# Side-chain replacements in a nanobody against a DUF6916 protein

The target was the DUF6916 domain-containing protein of *Stakelama pacifica*.

Target sequence: MPEVQDYARAADQVFDVLLGDSSIAMTLVEIDKLSPHPGAMREAFSLIFRSESQLVLPQRTYSMRNRSIENAEPVGVFLVPIGRDAKGVRYQAVFN

Starting nanobody, numbered sequentially: QVQLVESGGGVVQPGRSLRLSCAASGSISSIFEVGWYRQAPGKQRELVASILVASGRTNYADSVKGRFTISRDNSKNTMYLQMNSLKPEDTAVYYCYAIIAVPLTPGTDRLKAYWGQGTQVTVSS

In silico complex, binder last:
């Protein structure tokens, strides 16, 4: 199971979202750690990724690979588009 | 803004020791994690050692276990990497990093990562 420290060192790094024979680059721009609620065994966290494309990907689990890690194994990440602005589109991933 | 400055690198013979320092300055709220990574020519960066501050849990790359020790001195906002029994394969630029937890709203902290400029360690006869 992923933990927030698995992503913390990847702040500001680029991930490839794999779409068959192509990919879209997304930058990990925010990592938010939530305080445990009573009864929680682990800290919840959320990631914000940003693509510079104006194309909005649908809410779905995507295979993502950290471009900065040689031969990185793709990891399934559920992404939710949460906004579009002049810089592109932001996506949120939440981990409980 | 947080700045990290490494020092202590140099050229040493195999089997010798070096101690790297990483001094942090700037707007430092809560430190979540500190550590060291290294990059040899033509290779990607690899994590060498880290400390999760709340638990004190350390992690080391297999290639340095038993030889390297990471530590912190909170009174000086400084962390160290003691490197003993150095080998030629330890030759690399060593970078320190710090992950700072910045309060965003009650119950939520934003993690921000900062990296230093690097210090060269060369181990050769």
């Amino acid at each position: 199971m992923p933990e927030v420290q698995d992503y913390a060192r990847a702040a500001d790094q680029v991930f490839d979202v794999l779409l068959g024979d192509s990919s879209i680059a997304m930058t990990l721009v925010e990592i938010d750690k939530l305080s445990p609620h009573p009864g929680a065994m682990r800290e919840a966290f959320s990631l914000i990724f940003r693509s510079e494309s104006q194309l909005v990907l649908p809410q779905r689990t995507y295979s993502m690979r950290n471009r900065s890690i040689e031969n990185a194994e793709p990891v399934g990440v559920f992404l939710v588009p949460i906004g579009r602005d002049a810089k592109g589109v932001r996506y949120q991933a939440v981990f409980n | 803004q947080v700045q990290l400055v490494e020092s202590g690198g140099g050229v040493v013979q195999p089997g010798r020791s070096l101690r790297l320092s990483c001094a942090a300055s700037g707007s430092i709220s809560s430190i979540f994690e500190v550590g060291w990574y290294r990059q040899a020519p033509g290779k990607q960066r690899e994590l060498v050692a880290s400390i999760l501050v709340a638990s004190g849990r350390t992690n080391y790359a297999d290639s340095v276990k038993g030889r390297f020790t990471i530590s912190r001195d909170n009174s000086k906002n400084t962390m160290y990497l003691q490197m003993n029994s150095l080998k030629p394969e330890d030759t690399a630029v060593y970078y320190c990093y710090a992950i700072i937890a910045v309060p965003l709203t009650p119950g939520t902290d934003r993690l921000k990562a900062y990296w230093g400029q690097g210090t060269q360690v060369t181990v050769s006869s």

All structures and binding outcomes described here were computed rather than measured.

## Glu33Arg + Leu52Ser

The first trial replaced the binder's Glu33 (CDR1), which formed a salt bridge with target Arg9, and Leu52 (CDR2), which lay against target Gln5. In the predictions, the pair appeared to compromise binding severely. No reliable complex emerged. Placing one arginine opposite another probably turned attraction into repulsion, although losing the leucine could also have contributed.

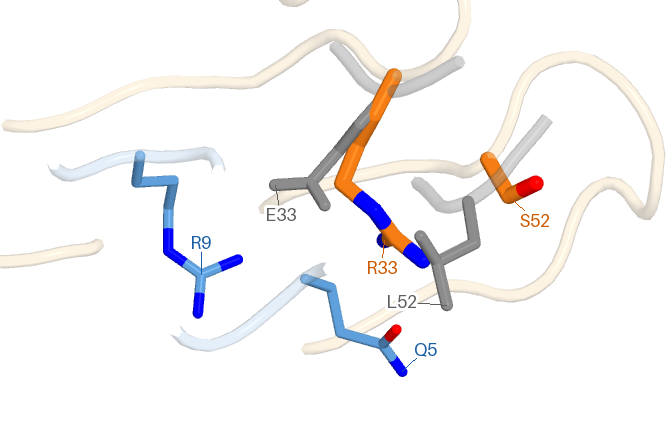
Glu33Arg + Leu52Ser overlaid on the earlier pose, with old side chains gray, new ones orange, and target Gln5 and Arg9 blue. Only one of the repeated predictions is pictured each time, with dashes for its possible hydrogen bonds; only those that persist from model to model count as bonds in the text.

## Tyr97Val + Leu111His

In CDR3, Tyr97 rested on target Arg9, while Leu111 packed against target Ile31 and hydrogen-bonded with it backbone to backbone. With both replaced, predicted affinity worsened greatly. The variant could not be placed with confidence; losing the aromatic ring, the nonpolar leucine or both may have been responsible.

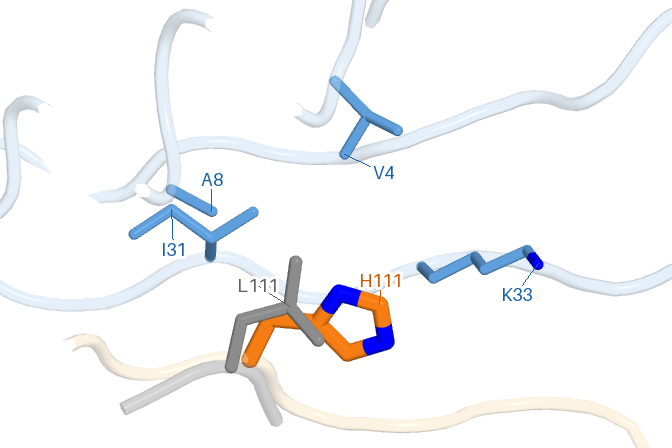
Leu111His with target Val4, Ala8, Ile31 and Lys33.

## Phe32Trp + Glu33Tyr

The binder's Phe32 contacted target Val4, Gln5 and Lys33, and its CDR1 neighbour Glu33 paired with target Arg9. Grafting both replacements onto the starting design sharply loosened its modelled grip. No binding geometry could be trusted. Removal of the glutamate was again a plausible cause, inseparable here from the added bulk.

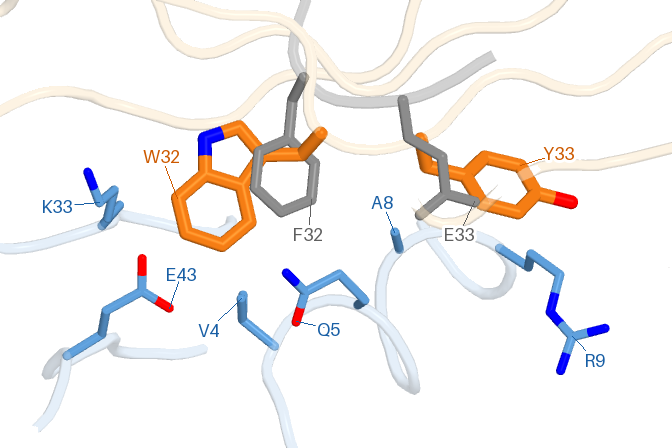
Phe32Trp + Glu33Tyr with target Val4, Gln5, Arg9 and Lys33.

## Val102Tyr + Thr108Val

Within CDR3, Val102 had no consistent target contact, and Thr108 leaned on target Asp32. The replacements improved predicted binding, and both were carried forward in the best design so far. Tyr102 found no steady partner, Val108 kept the Asp32 contact, and binder Leu111 gained packing against target Val4 and Ala8. The loop may have seated better, though neither replacement could be credited alone.

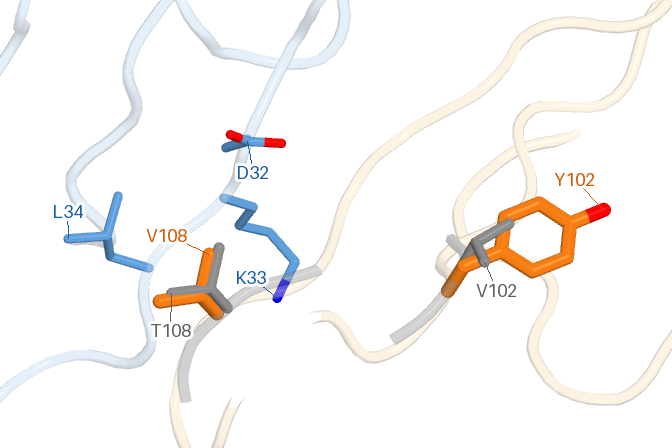
Val102Tyr + Thr108Val with target Asp32, Lys33 and Leu34.

## Phe32Thr

This trial changed only Phe32, whose ring met target Val4, Gln5 and Lys33. By computation, the replacement appeared to compromise binding. Threonine merely grazed Lys33. The binder also lost packing of Leu47 on target Arg9 and Leu111 on target Val4, along with Asp109's salt bridge. The ring therefore seemed to brace the wider interface.

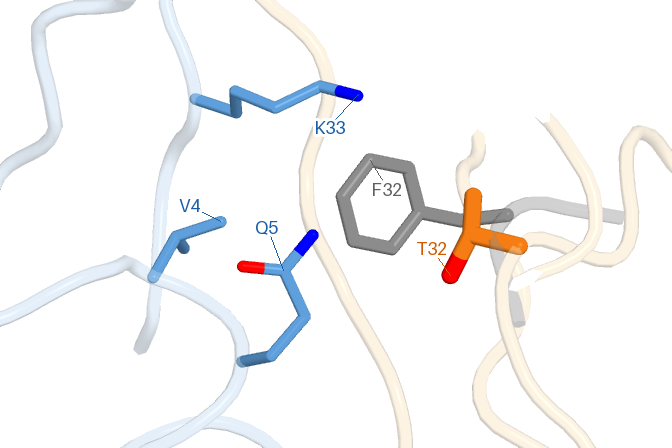
Phe32Thr with target Val4, Gln5 and Lys33.

## Ser50Thr + Gly107Tyr

Ser50 in CDR2 brushed target Arg9, and Gly107 in CDR3 shared a backbone hydrogen bond with target Ser35. After both replacements, predicted affinity was roughly maintained, and neither was kept. Thr50 remained marginal, while Tyr107 retained the bond and added another to Ser35. Binder Ile99 and Val108 gained packing on target Gln5 and Leu34, respectively, perhaps offset by Leu52 leaving Gln5.

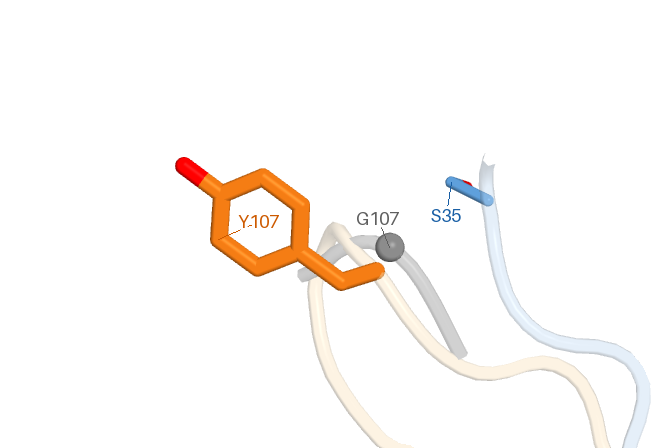
Gly107Tyr with target Ser35.

## Arg57Lys + Ile99Met

Arg57 in CDR2 formed a salt bridge with target Glu3, and Ile99 in CDR3 sat against target Ala8 and Arg9. Introducing the pair into the best design so far greatly loosened its predicted hold. Lys57 made no steady contact, and Met99 kept only Ala8. Positive charge alone did not preserve the bridge, possibly because lysine is shorter, but the flexible methionine may have shared the blame.

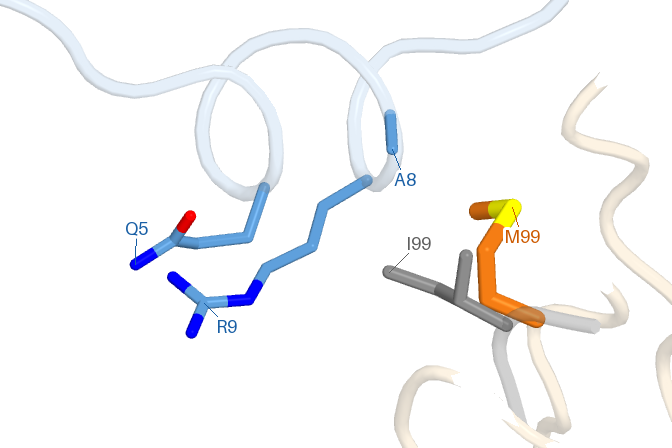
Ile99Met with target Gln5, Ala8 and Arg9.

## Arg57His + Arg110Lys

The binder's Arg57 paired with target Glu3, while Arg110 in CDR3 packed and formed salt bridges with target Glu30 and Asp32. Replacing both weakened predicted binding. His57 had no stable partner, and Lys110 retained only packing on Glu30. Binder Val108 also lost its packing, and Asp109 its salt bridge. Arginine's broad guanidinium group probably suited these carboxylates better, at one position or both.

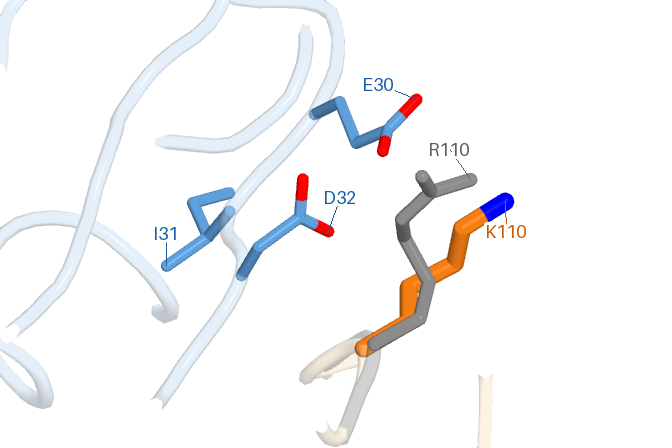
Arg110Lys with target Glu30, Ile31 and Asp32.

## Phe32Trp + Val108Ala

Binder Phe32 covered target Val4, Gln5 and Lys33, and Val108 met target Asp32. In the calculations, replacing both appeared to compromise binding heavily. Trp32 kept all three partners, but Ala108 only skimmed the target, and binder Leu111 lost target Val4. The larger ring may have displaced Leu111, or alanine may have supported the loop less well.

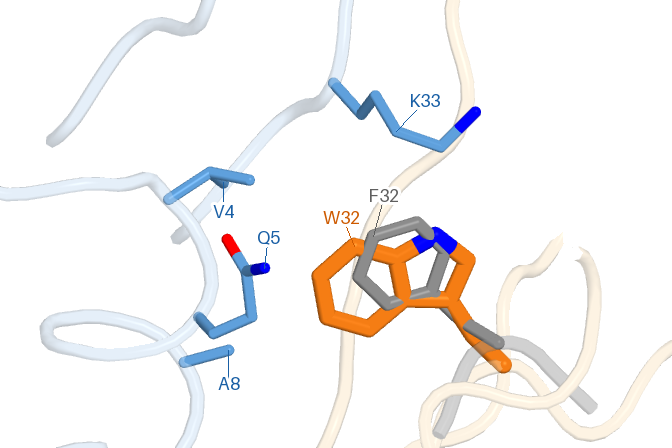
Phe32Trp with target Val4, Gln5, Ala8 and Lys33.

## Asp109Asn

Asp109 in CDR3 held target Lys33 through a backbone hydrogen bond and a salt bridge. With asparagine there, computed affinity was essentially maintained, and aspartate was kept. Only the backbone bond survived, suggesting that this charge pair contributed little.

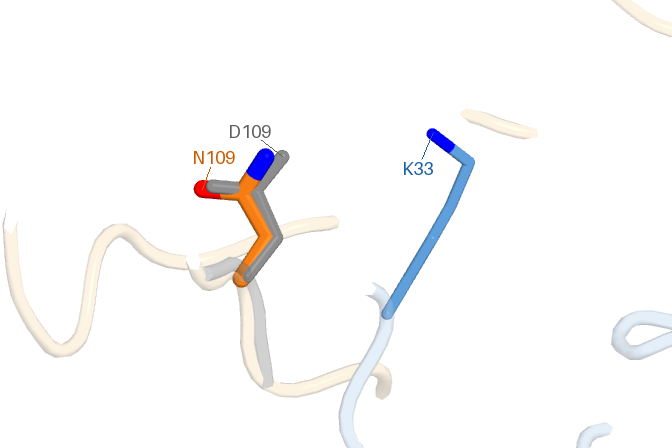
Asp109Asn with target Lys33.

## Leu104Ile

Leu104 in CDR3 made only glancing contact with target Asp32. Grafting in isoleucine left the modelled grip about unchanged, and it was not adopted. The new contact was equally faint, as might be expected at a peripheral position.

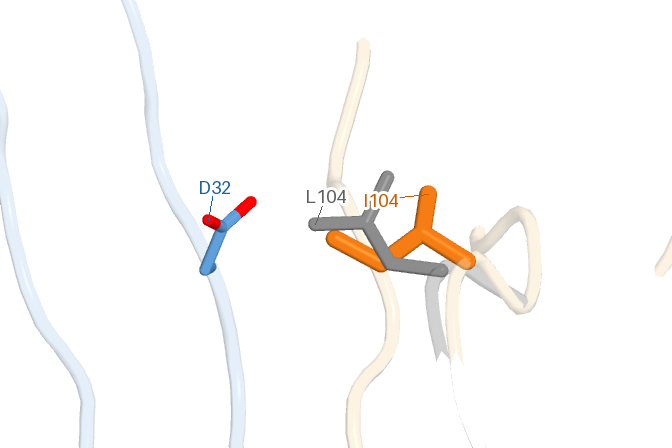
Leu104Ile with target Asp32.

## Val108Ile

Binder Val108, lying against target Asp32, was lengthened by one carbon. This had no appreciable effect on predicted binding, so valine stayed. Isoleucine only brushed target Asp32, Lys33 and Ser35. Close packing on Asp32 thus seemed dispensable; a nonpolar, β-branched residue favoring an extended backbone may have mattered more.

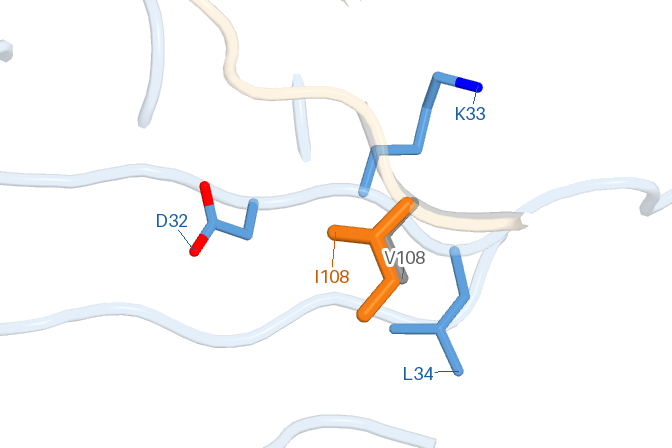
Val108Ile with target Asp32, Lys33 and Leu34.

## Tyr97Pro + Leu111Trp

Binder Tyr97 flanked target Arg9, and Leu111 nestled among target Val4, Ala8, Ile31 and Lys33. As modelled, the double replacement appeared to impair binding severely. No dependable arrangement was found. Proline could have disrupted the strand entering CDR3, and tryptophan could have overfilled the leucine's site.

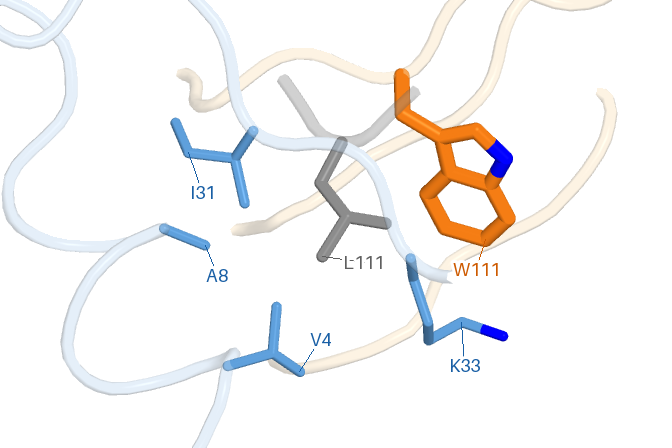
Leu111Trp overlaid on the earlier pose, with target Val4, Ala8, Ile31 and Lys33.

## Gly107Ala

Binder Gly107 engaged target Ser35 through its backbone. With alanine, expected affinity held about level, and glycine was retained. Like tyrosine, alanine kept that bond and added another, while binder Ile99 gained contact with target Gln5. The position probably tolerated both because its bonds required no particular side chain.

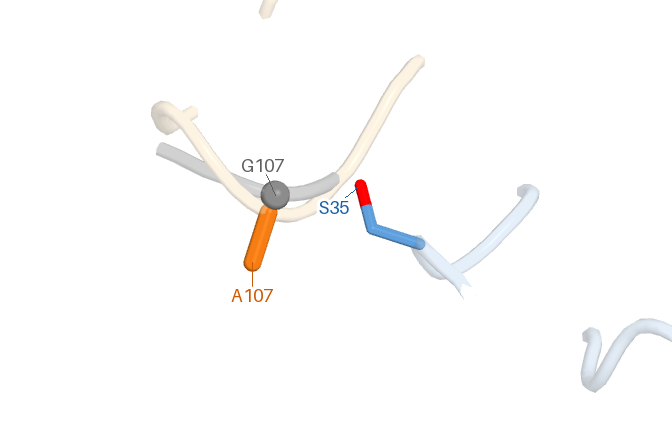
Gly107Ala with target Ser35.

## Ala113Leu

Ala113 in CDR3 scarcely reached target Ala8 and Ala11. Placing leucine there tightened the predicted grip, and this variant became the best design so far. Leu113 packed against target Arg9 and Ala11, probably filling space that alanine had left empty.

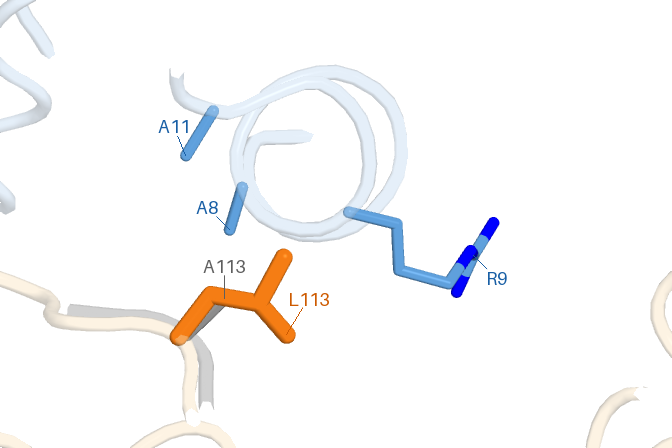
Ala113Leu with target Ala8, Arg9 and Ala11.

## Leu111Glu

This trial changed binder Leu111 alone, amid target Val4, Ala8, Ile31 and Lys33. The replacement weakened predicted binding drastically. No credible complex was obtained, most likely because burying a carboxylate in largely nonpolar surroundings is costly.

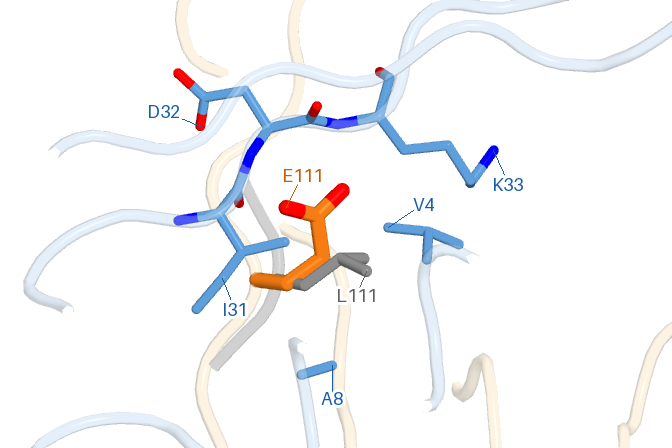
Leu111Glu overlaid on the earlier pose, with target Val4, Ala8, Ile31 and Lys33.

## Val102Tyr + Thr108Val + Ala113Leu

The best design overall carried these three replacements and was predicted to bind far better than the starting nanobody.

Final sequence: QVQLVESGGGVVQPGRSLRLSCAASGSISSIFEVGWYRQAPGKQRELVASILVASGRTNYADSVKGRFTISRDNSKNTMYLQMNSLKPEDTAVYYCYAIIAYPLTPGVDRLKLYWGQGTQVTVSS

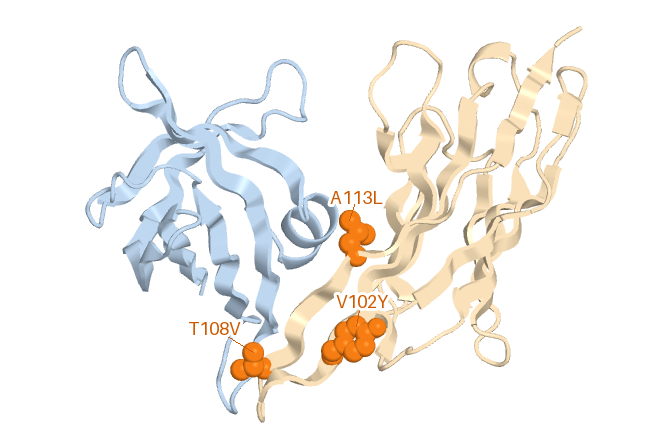
The whole final complex, with the target pale blue, the binder pale orange, and Tyr102, Val108 and Leu113 as orange spheres.

The predictions favored a binder spanning the target's helix at Val4–Arg9 and strand at Glu30–Leu34. Single replacements gave the clearest support to three nonpolar binder residues: Phe32 and Leu111, each touching both elements, and Leu113 beside target Arg9. Paired replacements suggested, less certainly, keeping Glu33, Tyr97 and Ile99 around target Ala8 and Arg9, Leu52 against target Gln5, and arginines at 57 and 110 facing the target's acidic residues.

Binder position 108 accepted valine or isoleucine, while 107 and 109 seemed to act mainly through their backbones. The changes to avoid were a small polar residue at 32 and a negative charge at 111, and probably also loss of the acid at 33 or shorter substitutes for the two arginines.